The target is a cyclase, with this sequence: MFTLQIEHGIKDFGMWKSAYDADPLGREASGVRAERVFRPVGEEHYVVLDLDFATQAEAEQFLGRLKAQVWSAPSVSPALAGGPKTRIVEQLIASRQSQ

The starting binder is an antibody Fv: VH: QVQLVQSGAEVKKPGSSVKVSCKASGGTFNNHWVSWVRQAPGQGLEWMGRILHKFGNINYAQKFQGRVTITADKSTSTAYMELSSLRSEDTAVYYCARYHWLMLLIPNLSDMNVWGQGTAVTVSS VL: DIQMTQSPSSLSASVGDRVTITCRASQSIYYNLSWYQQKPGKAPKLLIYAIYRLQSGVPSRFSGSGSGTDFTLTITSLQPEDFATYYCQQESKSRITFGQGTKVEIK

Predicted structure:
């Protein structure tokens, strides 16, 4: 399992969540198997997002589409309140406590 | 000034299919969702699905999953909705509508929400 | 899917009245809440999107408010052209649903 980790500033969570839920790229069709959205404790204008994929190739492909098609749109950059930071990680250990 | 022009009224038999077209005149669907919404006589609006052609993304309402197919042709600026296995309760006016994929992030996208004139589909024996 | 329940289903009002229509979501939603006006034989017309933002050309007597599961369309000083059916609409989880509609009738 591979996770694309994304974090960036936001102007408003409700606004960000609404754009996220519109899902213009189609996360499920792109191979996203699970999604987790976090806020750093005490940071109202920031999101941390995990997107899980079965393969590294799927994660890299989706990140490429985000950069080329969504984050590069002139109207979207000002709404992000800063440049996104990204990382693709491989899951080595999984816990079943929360399942 | 963009207009969405839909295909003409149709009368269909139960069990058949219908394909309604929606053509953008004076504009395109390049940066737009195209939604399909129907309205049975005397009833409310019912969302069927949408397509964002720019990203190849299609969403269907759960009720219509497996019966509806939504497509678009970029070269003709035309979207299509096909509904199969028609029943009498599918008698309705079918609308297309477009709206910009960034509508919620950007105030004053003046080319936002445009609707077609509607296509009456009657399903009768 | 998220269900949207409008209240009332219909109401009678006079020109100049203040009219309030409510919409309740079966689950919390964020900004993806719109209001449409529809007159007989016509396509719907967008009035308000993102809860409170007026579509271009919509008179300021229309306003939207709410959060979470409860949302309101208000018409201050109803005009003759405002007698119509009104629908709320939400978008969440890549799906759209409409409320069942509220018919606003004269008198």
């Amino acid at each position: 399992m591979f996770t694309l980790q994304i974090e960036h500033g936001i102007k408003d969570f409700g606004m960000w969540k609404s754009a996220y839920d519109a899902d213009p790229l189609g996360r499920e069709a792109s191979g996203v198997r699970a999604e987790r959205v976090f806020r750093p404790v005490g940071e109202e204008h920031y999101v941390v997002l995990d997107l899980d994929f079965a393969t590294q190739a799927e994660a890299e492909q989706f990140l490429g589409r985000l950069k080329a098609q969504v984050w590069s749109a002139p109207s979207v950059s000002p709404a992000l309140a800063g440049g996104p930071k990204t990382r693709i990680v491989e899951q080595l250990i999984a816990s079943r406590q929360s399942q | 000034q963009v207009q969405l022009v839909q295909s003409g009224a149709e009368v269909k038999k139960p069990g058949s299919s219908v394909k309604v077209s929606c053509k953008a005149s004076g504009g395109t669907f390049n940066n737009h969702w195209v939604s399909w919404v129907r309205q049975a006589p005397g009833q409310g609006l019912e969302w069927m699905g949408r397509i964002l052609h720019k990203f190849g993304n299609i969403n269907y309402a759960q009720k219509f999953q497996g019966r509806v197919t939504i497509t678009a042709d970029k070269s003709t600026s035309t979207a299509y909705m096909e509904l199969s296995s028609l029943r009498s309760e599918d008698t309705a006016v079918y609308y297309c509508a477009r709206y910009h994929w960034l509508m919620l992030l950007i105030p004053n996208l003046s080319d936002m929400n445009v609707w077609g004139q509607g296509t009456a589909v009657t399903v009768s024996s | 899917d998220i269900q949207m329940t409008q209240s009332p289903s219909s109401l009678s009002a006079s020109v100049g009245d203040r009219v309030t229509i409510t919409c309740r979501a079966s689950q919390s939603i964020y900004y993806n809440l719109s209001w449409y006006q529809q007159k007989p034989g016509k396509a719907p017309k967008l009035l308000i999107y993102a809860i409170y933002r007026l579509q271009s050309g919509v008179p300021s007597r229309f306003s939207g408010s709410g959060s979470g599961t409860d949302f309101t369309l208000t018409i201050t000083s109803l005009q003759p052209e405002d007698f119509a059916t009104y629908y709320c609409q939400q978008e969440s989880k890549s799906r759209i649903t409409f409320g069942q509609g509220t018919k606003v009738e004269i008198k």

Residues are numbered sequentially along each chain, not by an antibody scheme. Binder residues carry the label VH or VL. The site on the target takes in a helix spanning Phe13 to Ala22, the loop residues Asp12 and Asp23 to Gly26, and further helical residues between Arg65 and Val76. Every structure and effect described here comes from computer prediction, and none is measured.

What happens with Arg53Phe in VL CDR-L2?

This substitution is predicted to destabilize the complex greatly. The arginine only grazes the target's Met15, and the variant cannot be placed on the target with confidence. So faint a contact does not explain the size of the effect.

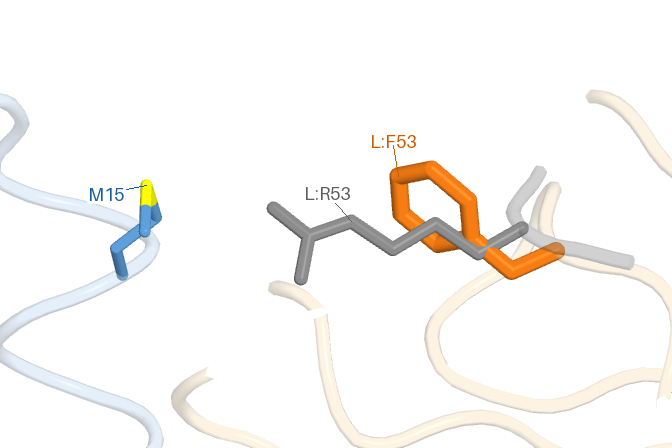
VL Arg53Phe near the target's Met15, with the old side chain in gray, the new one in orange and the target in blue. Only one of the repeated predictions is pictured each time, with dashes for its possible hydrogen bonds; some don't hold up in repeat predictions, and the text doesn't count them.

How does Met103Tyr in VH CDR-H3 fare?

The model predicts a more stable complex, and this variant becomes the running best. Neither side chain keeps a steady contact with the target. The tyrosine may support the shape of the loop, but the contacts offer no explanation.

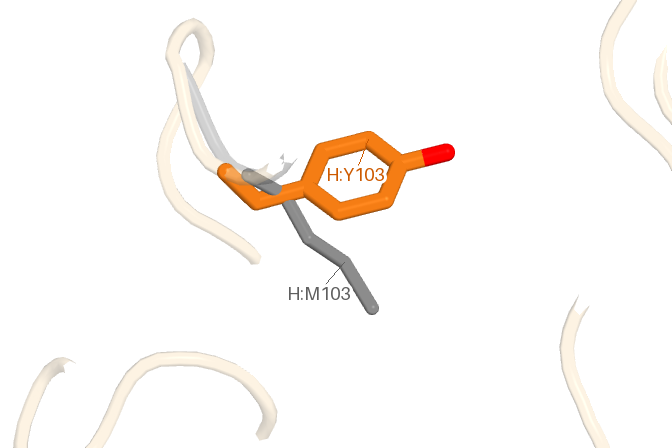
VH Met103Tyr, with no target residue close enough to be drawn.

What does Ser94Lys do in VL CDR-L3?

It is predicted to destabilize the complex. The serine hydrogen bonds to the target's Asp23, and its backbone pairs with that of Asp21. Lysine trades these bonds for packing and a salt bridge with Asp23, while VL Asn32 loses its hold on the target's Ser18. Matching charges apparently does not repay those losses.

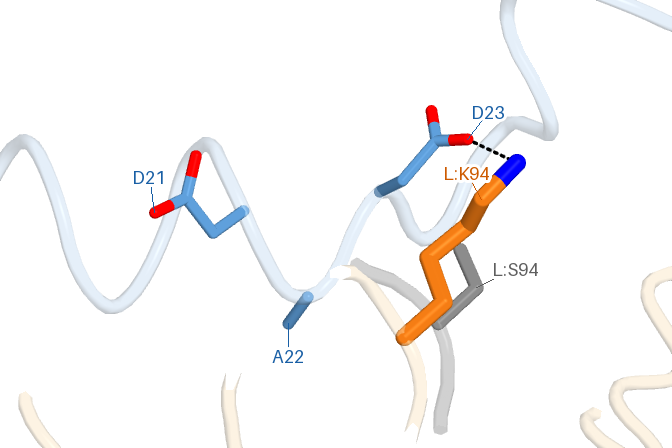
VL Ser94Lys beside the target's Asp21, Ala22 and Asp23.

What follows from Asn57Tyr in VH CDR-H2?

A large destabilization is predicted. The asparagine hydrogen bonds to the target's backbone at Asp23 and Pro24, and lies against Pro24 and Leu25. Tyrosine keeps that packing but bonds to the backbone of Gln69 instead, and the binder shifts. Despite new contacts elsewhere, VH Leu52 and Phe55 come away from the target's loop, which probably accounts for part of the cost.

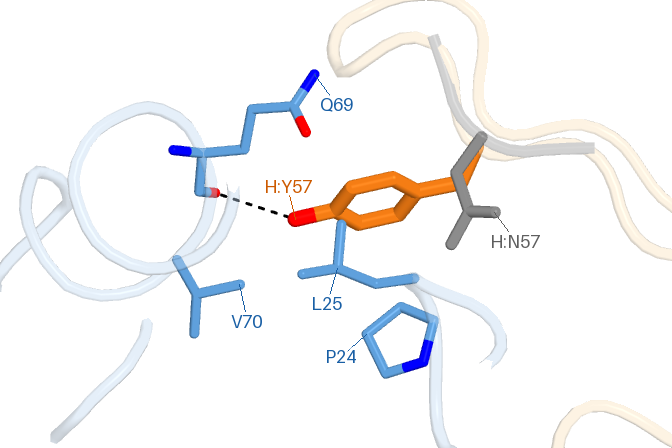
VH Asn57Tyr with the target's Pro24, Leu25, Gln69 and Val70, the old binder overlaid on the new pose.

How does the complex respond to Tyr31Trp in VL CDR-L1?

Its predicted stability falls. Both residues rest on the target's Gly14 and Met15 and make a backbone hydrogen bond to Ser18. The larger ring adds no new contact, and the reason for the decline is unclear.

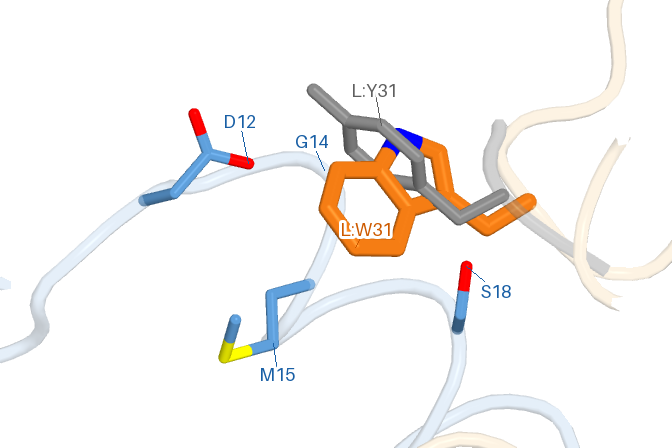
VL Tyr31Trp among the target's Asp12, Gly14, Met15 and Ser18.

What is the effect of Phe55Tyr in VH CDR-H2?

The variant is predicted to be far less stable in complex. Phenylalanine sits against the target's Pro24, Leu25 and Gln69, with its backbone hydrogen bonded to Arg65. With tyrosine, no reliable pose emerges. The added hydroxyl may lack room or a bonding partner, though that remains a guess.

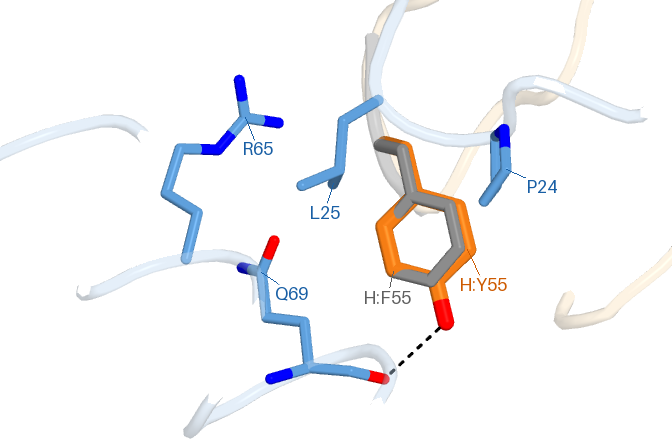
VH Phe55Tyr with the target's Pro24, Leu25, Arg65 and Gln69.

Returning to VH position 57, what does Asn57Ile do?

It is predicted to destabilize the complex severely. Isoleucine still touches the target's Pro24 and Leu25, but its side chain cannot hydrogen bond to the loop backbone. The binder again shifts, and VH Leu52 and Phe55 lose their packing on the loop. New hydrogen bonds, including one from VH Asn59 to the target's Pro24, do not appear to compensate.

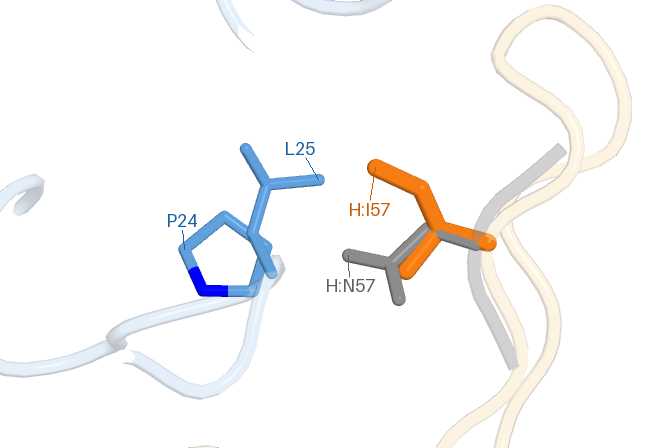
VH Asn57Ile beside the target's Pro24 and Leu25, the old binder overlaid on the new pose.

And Asn57Gln at the same VH position?

Here too, predicted stability drops sharply. Glutamine keeps the amide but is one carbon longer, and its backbone partners move from the target's Asp23 and Pro24 to Leu25 and Gly26. Together, the variants here suggest that the site needs both the hydrogen bonding and the short reach of asparagine.

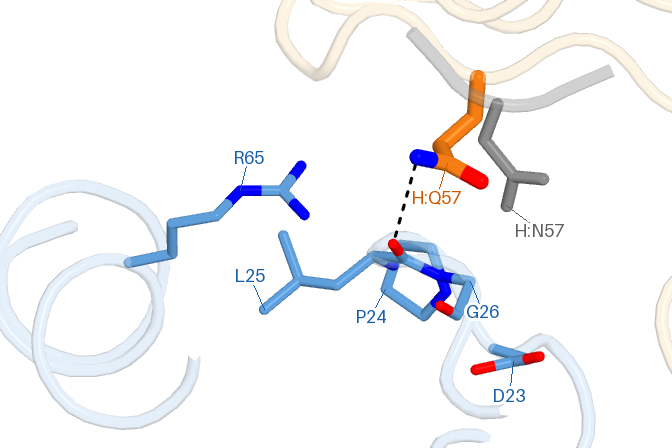
VH Asn57Gln with the target's Asp23, Pro24, Leu25, Gly26 and Arg65.

What comes of Phe55Val in VH?

Valine is predicted to destabilize the complex. It reaches only the target's Leu25, giving up the packing against Pro24 and Gln69 and the backbone bond to Arg65. Taken with the tyrosine variant, this points to a spot that suits a large, wholly nonpolar ring.

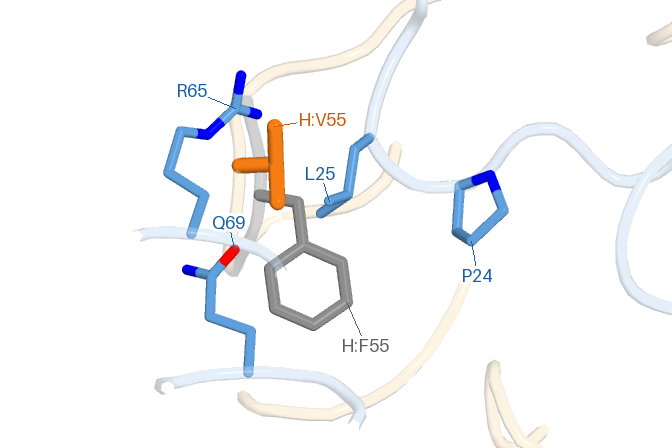
VH Phe55Val with the target's Pro24, Leu25, Arg65 and Gln69.

How does Tyr30Leu in VL CDR-L1 compare with the running best?

The modelled complex is less stable. Tyrosine spreads across the target's Phe13, Gly14 and Lys17, whereas leucine keeps only Lys17. Glycine leaves a helix surface open, and a flat ring probably covers it better than a branched side chain.

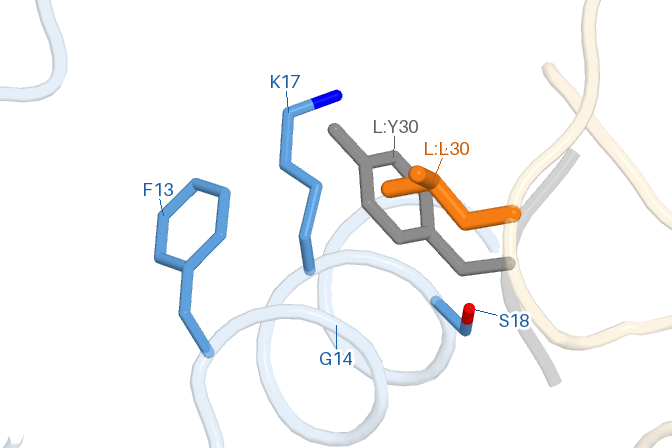
VL Tyr30Leu beside the target's Phe13, Gly14, Lys17 and Ser18.

What about Tyr30Ala at that VL position?

This is also predicted to destabilize the complex. Alanine touches the target's Lys17 and Ser18 but, like leucine, leaves Phe13 and Gly14. The shared loss supports the idea that the ring matters for covering the start of the helix.

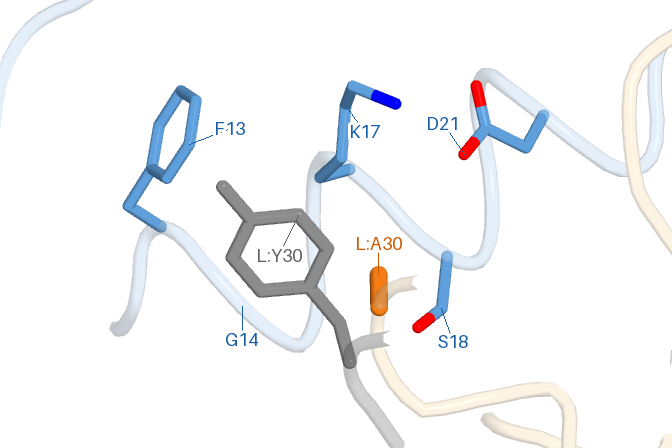
VL Tyr30Ala with the target's Phe13, Gly14, Lys17, Ser18 and Asp21.

What does Ile106Thr do in VH CDR-H3?

Predicted stability is essentially unchanged, and the running best keeps isoleucine. At this stage either residue only brushes the target's Ser75, so a smaller, more polar side chain seems to have little to lose or gain.

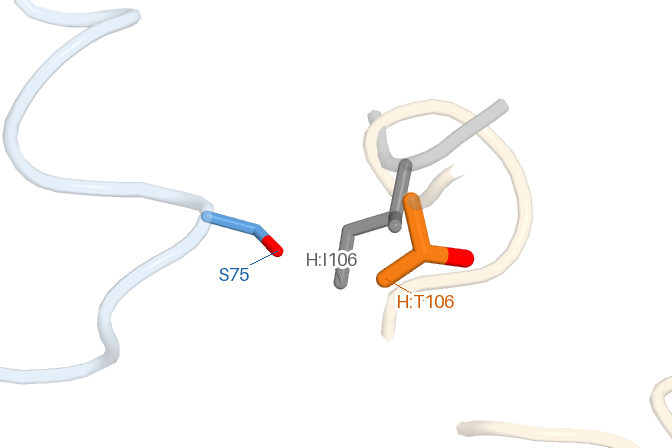
VH Ile106Thr near the target's Ser75.

How does Leu52Tyr in VH CDR-H2 turn out?

It is predicted to destabilize the complex heavily. Leucine makes a nonpolar contact with the ring of the target's Pro24, while the tyrosine variant yields no trustworthy arrangement. Crowding is a plausible but unconfirmed cause, since VH Phe55 and Asn57 meet the same proline.

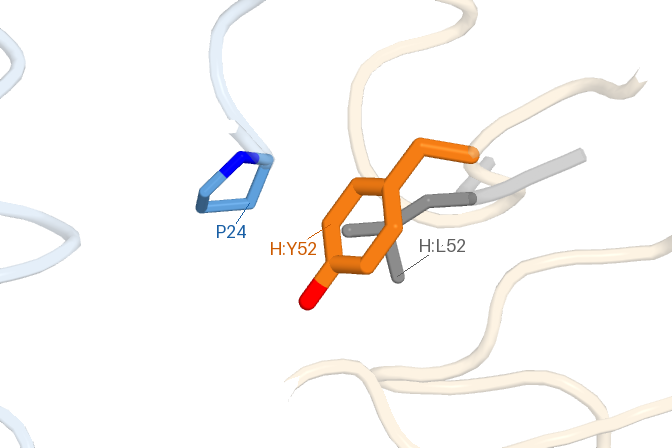
VH Leu52Tyr next to the target's Pro24.

What happens with Glu91Ser in VL CDR-L3?

The substitution is predicted to stabilize the complex, and it joins VH Met103Tyr in the running best. Glutamate lies against the target's Ala22, whereas serine only skims Asp21. Elsewhere, VH Ile106 takes over from VH Leu102 against the target's Val76, VH Asn57 loses its packing with Pro24, and VL Asn32 loses its hydrogen bond to Ser18. The benefit may come from removing a negative charge close to the target's Asp21 and Asp23.

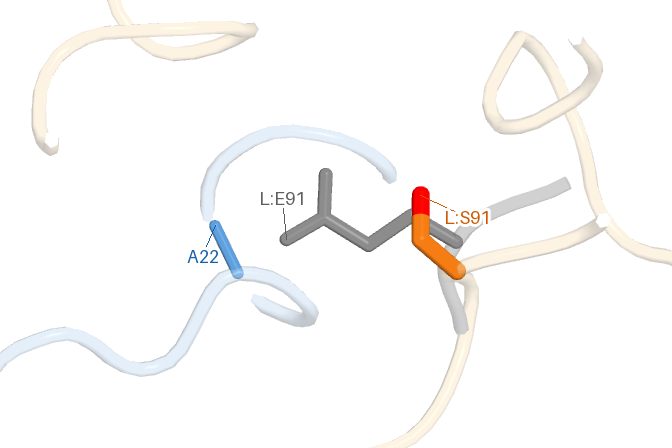
VL Glu91Ser beside the target's Ala22.

What results from Trp33Tyr in VH CDR-H1?

The prediction is a destabilized complex. Tryptophan lightly touches the target's Ala22, Asp23 and Pro24, while tyrosine hydrogen bonds to the backbone of Ala22. VL Asn32 regains its bond to the target's Ser18, but VH Ile106 leaves Val76. The new bonds may be worth less than that packing or the bulk of the tryptophan.

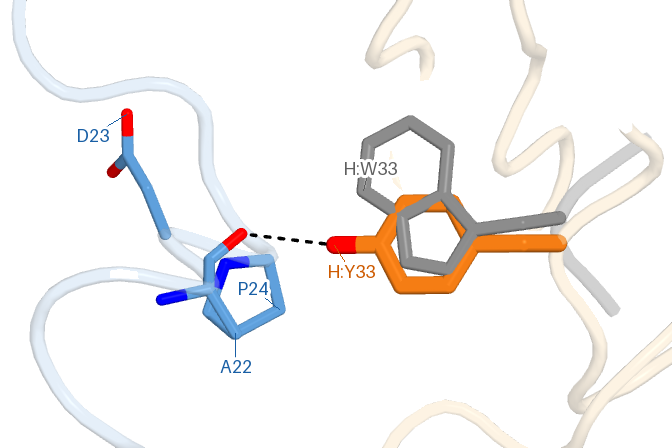
VH Trp33Tyr with the target's Ala22, Asp23 and Pro24.

How does Leu105Pro in VH CDR-H3 affect the complex?

Proline is predicted to destabilize it. Leucine bridges the target's Ala19 and Val76, while proline meets Met15 instead. The neighbours VH Leu104 and Ile106 lose their packing, although VH Asn57, Trp101 and Leu102 gain some. Proline restricts the backbone and probably reshapes the loop.

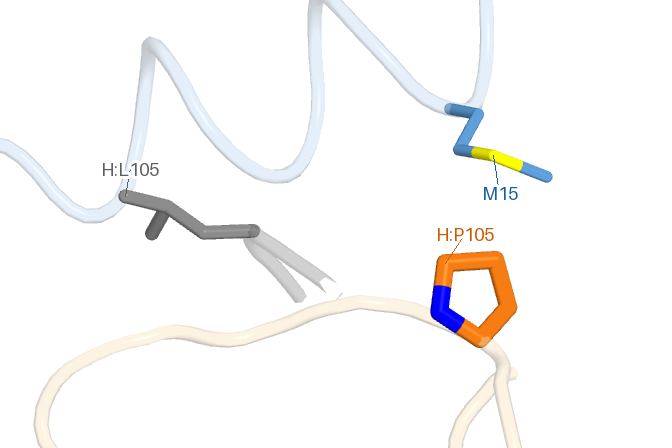
VH Leu105Pro near the target's Met15, the old binder overlaid on the new pose.

What does Leu104Tyr do in VH CDR-H3?

It lowers the predicted stability of the complex. Leucine rests on the target's Ser18, and tyrosine extends that contact to Ala19. VL Asn32 gains a hydrogen bond to the target's Ser18, but VH Ile106 again parts from Val76. The larger ring may nudge the loop away from a better fit.

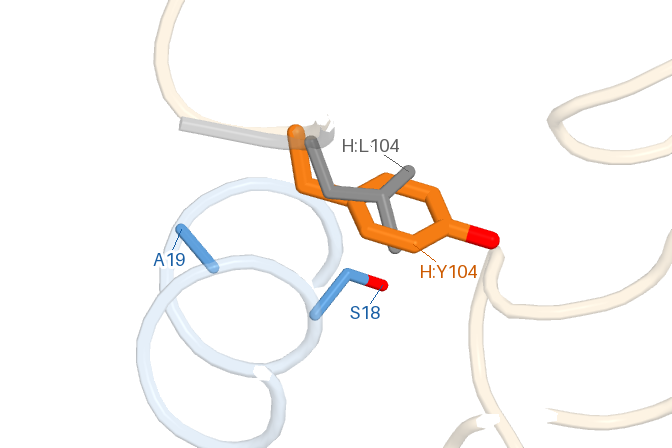
VH Leu104Tyr beside the target's Ser18 and Ala19.

Which design comes out best overall?

It carries VH Met103Tyr and VL Glu91Ser. Its complex is predicted to be far more stable than that of the starting design, with moderate confidence in the modelled interface.

Its sequence is: VH: QVQLVQSGAEVKKPGSSVKVSCKASGGTFNNHWVSWVRQAPGQGLEWMGRILHKFGNINYAQKFQGRVTITADKSTSTAYMELSSLRSEDTAVYYCARYHWLYLLIPNLSDMNVWGQGTAVTVSS VL: DIQMTQSPSSLSASVGDRVTITCRASQSIYYNLSWYQQKPGKAPKLLIYAIYRLQSGVPSRFSGSGSGTDFTLTITSLQPEDFATYYCQQSSKSRITFGQGTKVEIK

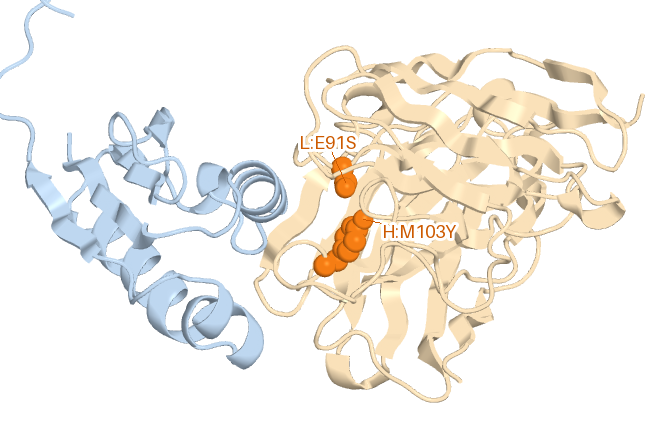
The whole final complex, with the target in pale blue, the binder in pale orange and the substituted side chains as orange spheres.

What does this target want from a binder?

Around the target's Pro24 and Leu25, the predictions favor a closely fitted CDR-H2: a compact nonpolar leucine at VH 52, a phenylalanine ring at VH 55, and the short amide of asparagine at VH 57 to bond with the loop backbone. Along the target's helix they favor tyrosines at VL 30 and 31, covering Phe13, Gly14, Met15 and Lys17.

In CDR-H3, VH Trp101, Leu104, Leu105 and Ile106 supply nonpolar contact with the target's Ser18, Ala19, Pro24, Val70, Ser75 and Val76, although threonine is tolerated at VH 106 when tested before the VL 91 change. Near the target's Asp21 and Asp23, small neutral polar residues are favored: serine at VL 91 and 94, alongside VL Ser92, which hydrogen bonds to Asp21 in the final model. Tyrosine at VH 103, arginine at VL 53 and tryptophan at VH 33 are also preferred, despite little or no direct contact.

The predictions argue against enlarging side chains that already fit, removing the rings at VH 55 or VL 30, placing proline at VH 105, or keeping an acid at VL 91. They also show that a new salt bridge or hydrogen bond can accompany a less stable complex when existing contacts are lost.